The binder covers a patch of helices, short strands and loops on the ATP-binding protein of a bacterial ABC transporter. Aromatic and leucine side chains make up much of this surface, with charged residues around them.

Target sequence: MITPEKNPSPTEEAVVLKNVSKRFHSAGREVNALDSLSARVKPGTVTGFVGPDGGGKTTLFRMMAGLLPASEGSLMVAGNDLRRAAARARDRIGYMAQRFSLYANLSVFENLRFFSSAYGLKGQRQRKRIAWALKAFELKAYAEAKSGDLPLGFKQRLSLATALMHEPEILFLDEPTSGVDPLARREFWNRINGLAQGGVTVLVTTHFMEEAEYCDRLVIMAEGEILEEGTPDDIKARHRSDSQSEPSMEDAFIALIREREGRA

Starting binder, 74 residues: DDKLVKKIKKIVKEVGGDPAELFKRLIKILKKNPDDRDQIRKMLEELEKIFKNNNDDIEDKIFFILFVVLRIFR

A model of the two together, with the target as the first chain:
């Protein structure tokens, strides 16, 4: 039995999804982007939402960031029901979109200053947080460089640093390593895990199954549904077979997809 | 003071996640309602250029900008 650590005030879970559905109407057609998703995310962990592109991960993250309303169900983020208190939830979260979305024509320093101001920082706190970001993300040498000219791995560092300026409790990272070389990807994941060790709750999407091993827990998604959740080891163990006694995360995901298709 | 915020929130709800329509409505509102949020207007003008050039990453940028707008206009 895990007891509450202390101050068991508003949030025991960082995120709670209850029967969340999302439908879009486009070109006279209805598309079911999410179909009755339920999940819980514990504070201070890295939770990976893993699955193929188009499986609903980005839609879900936009909803958890309070940018898209659910068609059905409820979302609680940082103890705030997004139907009623989305602004309070957004005050407590950092958001990093998959595509580089900062000002490409501004310098690293200028982007940090602009977005920290937008997130409510000013004065000495703002100056200290900018200095922290430049040091912690090894961006000092690039402070006056045009952000659009940065190598992709450094663009991702800047995006992550920017999302952290206001010291959020919860961080949503949508495909943060897509297109990044293997060494820079490993370094980025080390930073993500370091944030969680420091108490930040991190939710991350990826379609790269090998990245699932960096997460504390996984939510496997496909076609707008949750297929399975658990630790990487638990999921792999559930998919052991005579032909694969030690399946990889990719092996487990393939097995899940085949099980879904074979249930006809 | 919170009229713009209410309008933006209403549009997000009505549009239902169609990024092109969301973008068009946000631009129209901000162009008709000049205020001290000039940086957001400039940001959306940059997105308008990208949208016209048929850029594949326009949707992510629109939703990121929406996050920033909703943080500013609390």

The binder lays helix 4 across the patch, from target R62 and R99 at one end to R90 and D91 at the other, while helix 3 rests against target Y103 and F114. All structures and binding outcomes here are computed predictions, not measurements. Each mutant is built on the current lead, initially the starting binder, and compared with it.

## Mutant 1: D38W/F63W

Binder D38, in helix 3, has no steady contact with the target, while F63, in helix 4, rests on target R62, L67 and L68. In this binder, D38W/F63W is predicted to boost binding, and the mutant becomes the current lead.

W38 reaches target F114, and W63 keeps the phenylalanine's partners. Binder Q39 and K42 also pick up target S117 and L106, respectively. The larger rings probably bury more surface, though their contributions cannot be separated.

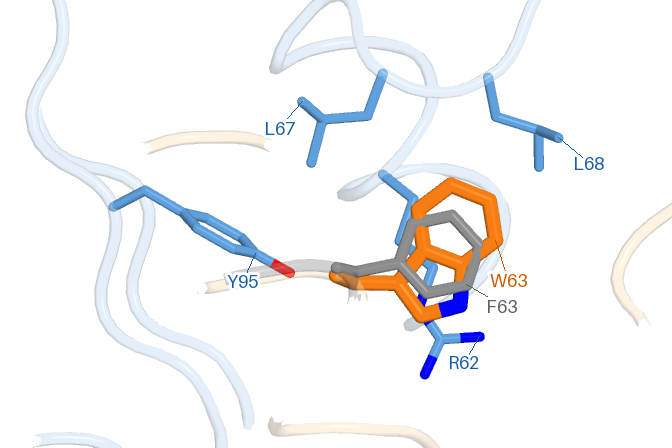
F63W beside target R62, L67, L68 and Y95, with the old side chain gray, the new one orange and target residues blue. The close-ups each come from a single predicted structure, whose polar contacts are dashed; only those that persist from model to model count as bonds in the text.

## Mutant 2: F64Y/L66F

In helix 4, binder F64 sits among target Y95, S101, L102 and F115, and L66 touches target L67. When it comes to F64Y/L66F, predicted binding gets worse.

Both new residues keep the old contacts, and Y64 adds a hydrogen bond to target Y119. However, binder W63 loses target L68, and binder F67 loses Y119. The added bulk may shift the helix enough to disturb these neighbours.

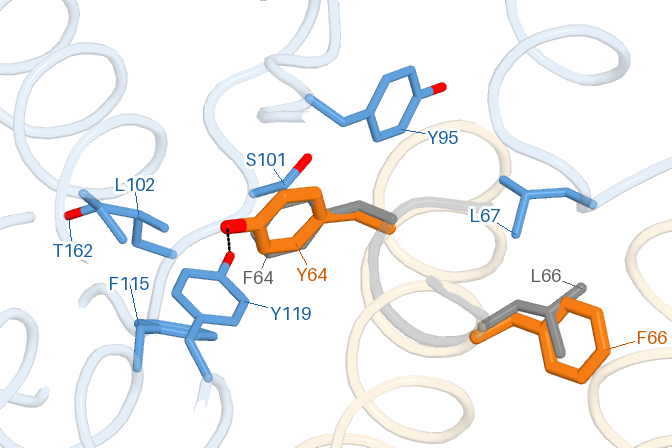
F64Y/L66F with target L67, Y95, S101, L102, F115 and Y119.

## Mutant 3: D60R/R74K

Binder D60, in helix 4, forms a salt bridge with target R62 and hydrogen-bonds to the backbone of R99, but lies near the like-charged D174. Binder R74, at the chain's end, pairs with target D91. The modelled interaction of the D60R/R74K variant loses a great deal of strength against the current lead.

R60 pairs with target D174 but gives up R62 and R99, and K74 only grazes target A87 and D91. A positive charge probably suits the space near two target arginines poorly, and the lost bridge at 74 may add to the cost.

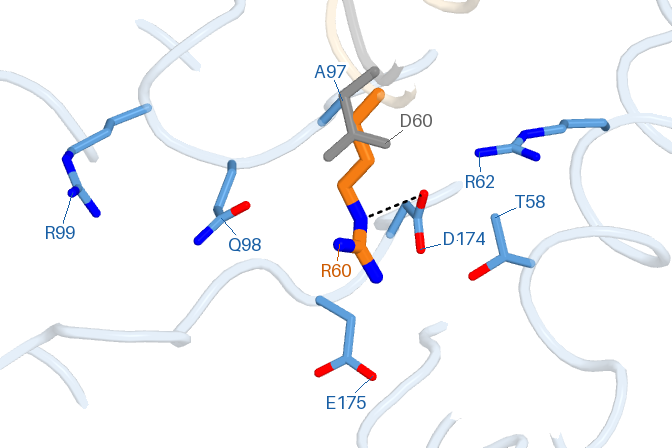
D60R among target R62, A97, Q98, R99 and D174.

## Mutant 4: W38D/R71A

Binder W38 lies on target F114. Binder R71, in helix 4, rests against target R90, D91 and Y119, with a salt bridge to D91 and hydrogen bonds to H166 and the Y119 backbone. In this binder, W38D/R71A sharply reduces predicted binding.

D38 makes no lasting contact, A71 retains only target Y119, and binder K42 leaves target L106 and F114. Removing an aromatic contact and a polar network together plausibly loosens both helices.

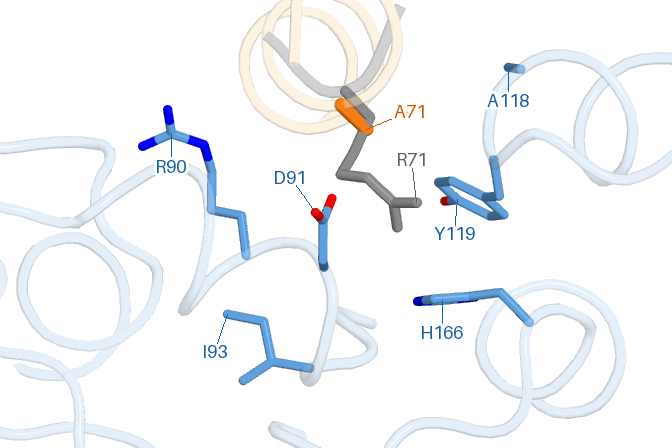
R71A with target R90, D91, Y119 and H166.

## Mutant 5: Q39N/V68L

Binder Q39, in helix 3, lies against target F114 and S117, and V68, in helix 4, against F115. With Q39N/V68L, computed binding to the target gets worse.

N39, shorter by one methylene, no longer holds either partner. L68 keeps target F115 and also touches Y119. Lost reach at 39 is a likely cause, although leucine may also fit less well than valine.

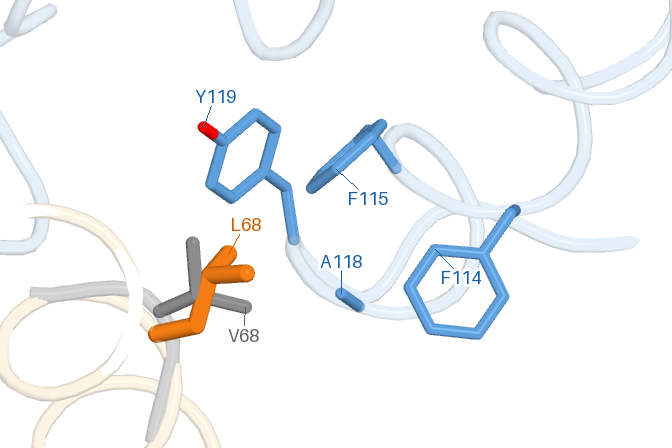
V68L beside target F114, F115, A118 and Y119.

## Mutant 6: K61N/L66H

Binder K61, in helix 4, leans on target S101, and L66 on target L67. The K61N/L66H variant is predicted to lose strength against the current lead.

N61 hydrogen-bonds to target S101 and H66 still touches L67, while binder R71 packs less closely against target D91. These contacts explain little, though a polar histidine may be a poor partner for leucine.

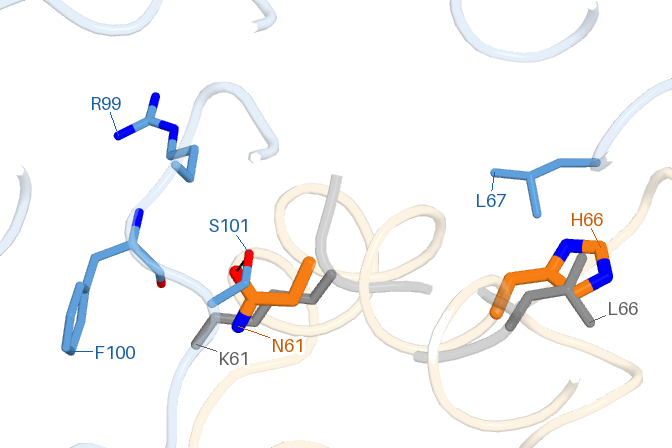
K61N/L66H with target L67, R99, F100 and S101.

## Mutant 7: E59K

Binder E59, early in helix 4, lies against target R62 and forms a salt bridge with it. In this binder, E59K reduces predicted binding.

K59 finds no steady partner. As the only replacement, it accounts for the loss, most likely because attraction to target R62 turns into repulsion.

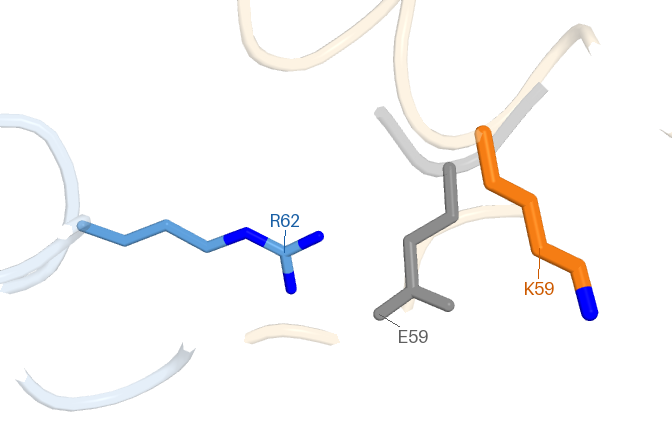
E59K beside target R62.

## Mutant 8: K42L/F64W

Binder K42, in helix 3, lies across target L106 and F114, while F64 contacts target Y95, S101, L102 and F115. When it comes to K42L/F64W, modelled binding gets much worse.

L42 keeps the lysine's partners. W64 trades target L102 for A97 and Y103, and binder Q39 loses target S117. Together with F64Y, this suggests little room for a ring larger than phenylalanine, though K42L may share the cost.

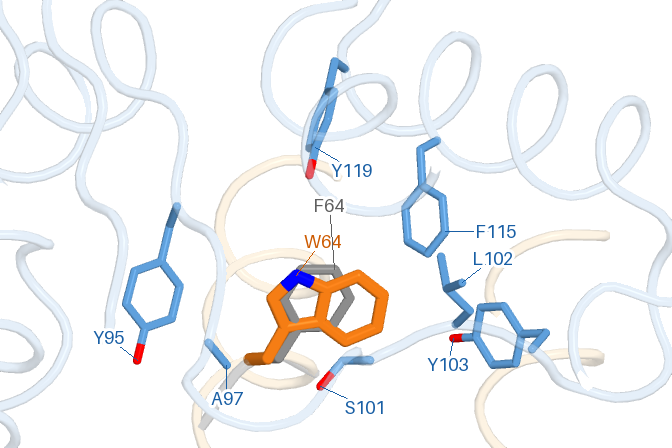
F64W among target Y95, A97, S101, L102, Y103 and F115.

## Mutant 9: L66F

This time binder L66, which touches target L67, is replaced alone. The predicted interaction of the L66F variant keeps about the strength of the current lead, so the replacement is not carried forward.

F66 meets the same leucine and finds no new partner. Since L66F is tolerated on the same lead, the loss in mutant 2 probably comes from F64Y or from the combination.

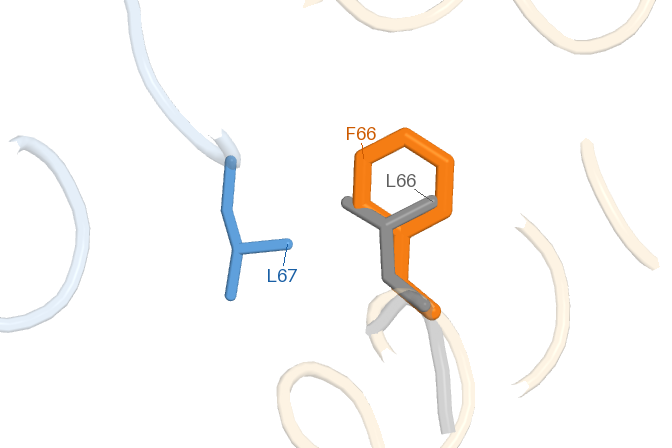
L66F against target L67.

## Mutant 10: Q39E/F64Q

Binder Q39 contacts target F114 and S117, and F64 sits against target Y95, S101, L102 and F115. In this binder, Q39E/F64Q boosts computed binding, and both replacements enter the current lead.

E39 retains the glutamine's reach and partners. Q64 leaves target L102 and F115 but hydrogen-bonds to the backbone of Y95 and A97. Nearby, binder D60 switches its salt bridge from target R62 to R99. A slim amide that satisfies backbone groups may suit this site better than a ring, but Q39E could also contribute.

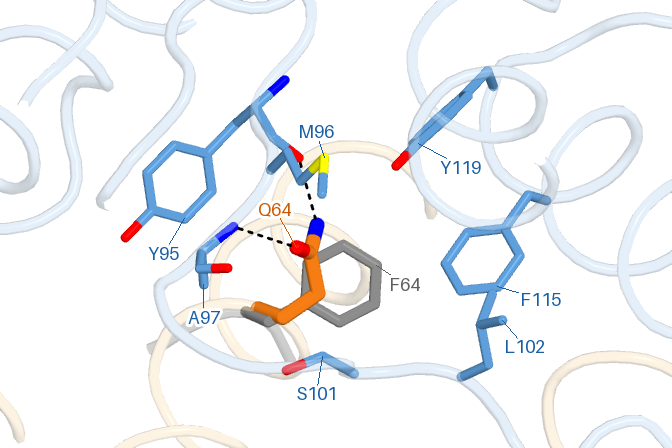
F64Q with target Y95, M96, A97, S101, L102 and F115.

## Mutant 11: K61S/W63Y

Binder K61 now only brushes target F100 and S101, while W63 covers target R62, L67 and L68. With K61S/W63Y, predicted binding stays about where it was, and the current lead is retained.

S61 is as peripheral as the lysine. Y63 keeps target R62 and L67 but misses L68, while binder D60 regains its bridge to R62. These small changes may offset each other.

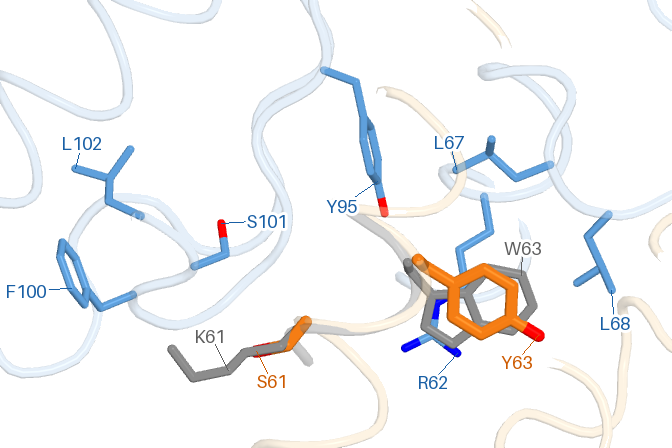
K61S/W63Y with target R62, L67, L68, F100 and S101.

## Mutant 12: K13E

Binder K13, in helix 1, has no steady contact with the target. The K13E variant is predicted to gain strength over the current lead, and takes its place.

E13 just skims target P69, which hardly explains the gain. One possibility is that a negative charge is more welcome near the target's arginines, even without a salt bridge.

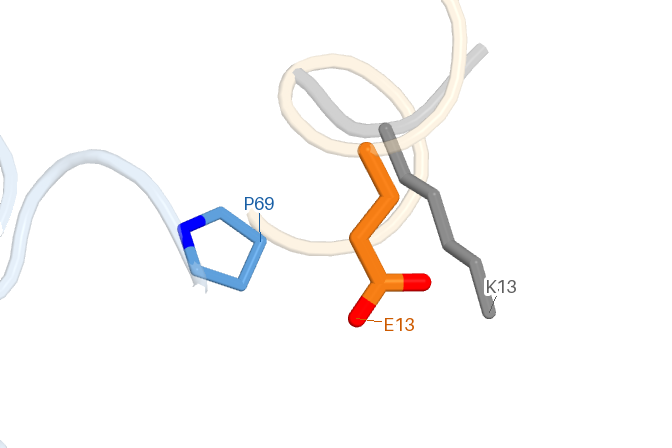
K13E near target P69.

## Mutant 13: V68I/R71Q

Binder V68 now touches target F114 and F115. Binder R71 pairs with target D91 and hydrogen-bonds to the backbone of R90 and Y119. In this binder, V68I/R71Q reduces modelled binding.

I68 trades target F114 for Y119. Q71 still lies against target R90 and Y119, but without the salt bridge or hydrogen bonds. As with alanine, losing the arginine's polar network is a likely cost, although V68I may matter too.

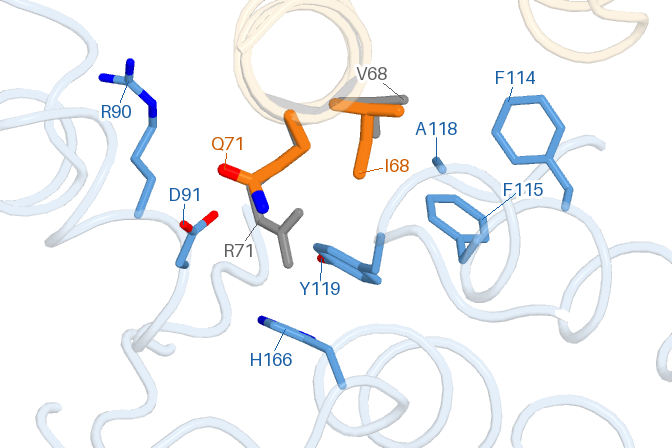
V68I/R71Q with target R90, D91, F114, F115, Y119 and H166.

## Mutant 14: K9E/G17E

Binder K9, in helix 1, sits near the like-charged target R90, and G17, in the following loop, scarcely reaches target F24. When it comes to K9E/G17E, predicted binding gets better, making this the current lead.

E9 forms a salt bridge with target R90. E17 settles against target F24, T59 and L68, hydrogen-bonding to T59 and pairing with R62. Relieving a repulsion and extending the interface could both help, in unknown shares.

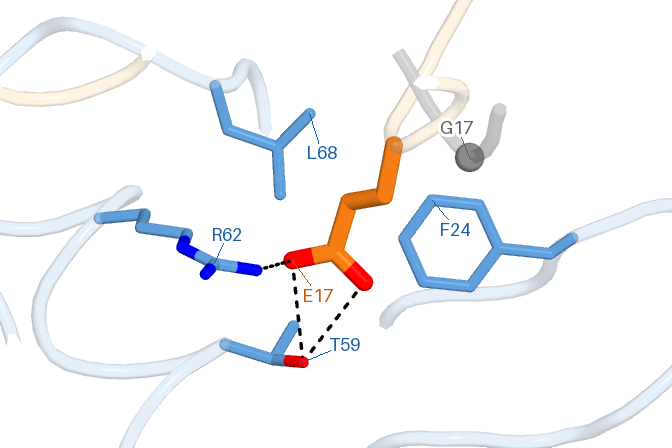
G17E among target F24, T59, R62 and L68.

## Mutant 15: E9L/R71A

Binder E9 pairs with target R90, and R71 bonds to target D91, H166 and the backbone of R90 and Y119. The computed interaction of the E9L/R71A variant loses strength against the current lead.

L9 merely grazes target G66 and L67, and A71 keeps only Y119. Binder E17 also loses its bonds to target T59 and R62. Stripping out charge pairs around target R90 and D91 probably drives the decline.

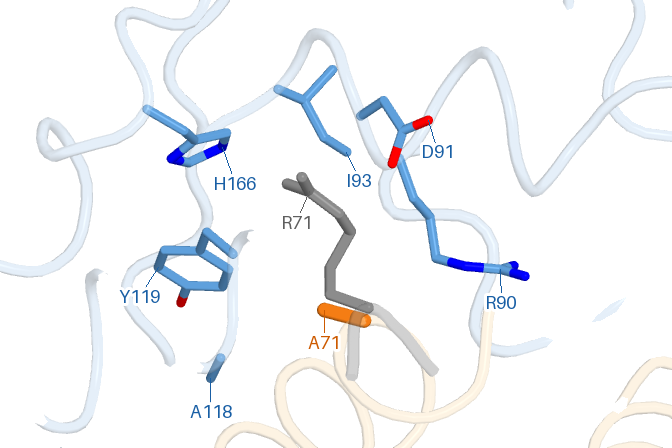
R71A beside target R90, D91, I93, Y119 and H166.

## What this target wants

The best design is mutant 14, carrying K9E/K13E/G17E/D38W/Q39E/F63W/F64Q. It is predicted to bind far better than the starting binder, with a confidently modelled interface.

Final binder: DDKLVKKIEKIVEEVGEDPAELFKRLIKILKKNPDDRWEIRKMLEELEKIFKNNNDDIEDKIWQILFVVLRIFR

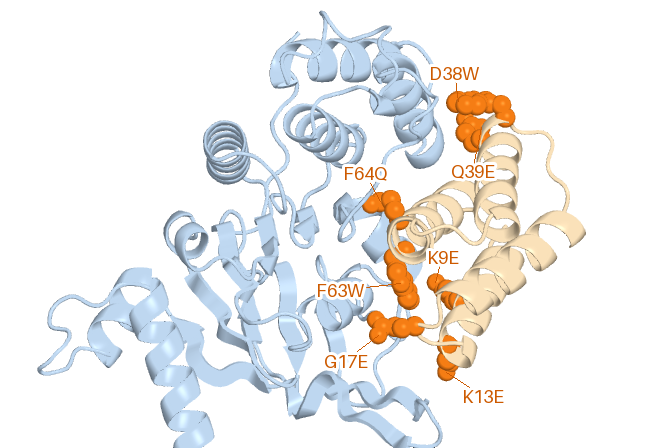
The final complex, with the target pale blue, the binder pale orange and side chains that differ from the start as orange spheres.

The predictions favor a nonpolar centre on helix 4: an aromatic residue at binder 63 over target R62 and L67, valine at 68 against F114 and F115, and the untested F67 against L67, I93, Y95 and Y119. At 64, they favor glutamine bonded to the target backbone. On helix 3, W38 and a side chain of glutamine or glutamate length at 39 cover target F114.

Around this centre, the predictions favor acidic residues at binder 9, 13, 17, 59 and 60, on the side carrying target R90, R62 and R99, and arginines at 71 and 74 facing D91. Only the preferences at 13 and 59 rest on single replacements, and the rest are inferred from pairs. Position 66 accepts leucine or phenylalanine, and 61 appears to contribute little.

The changes to avoid, by these predictions, are positive charge at 59 or 60, rings larger than phenylalanine at 64, shortening 39, enlarging 68 and giving up R71. A new hydrogen bond or salt bridge is not enough in itself, as Y64, N61 and R60 each make one in a mutant predicted to bind less well.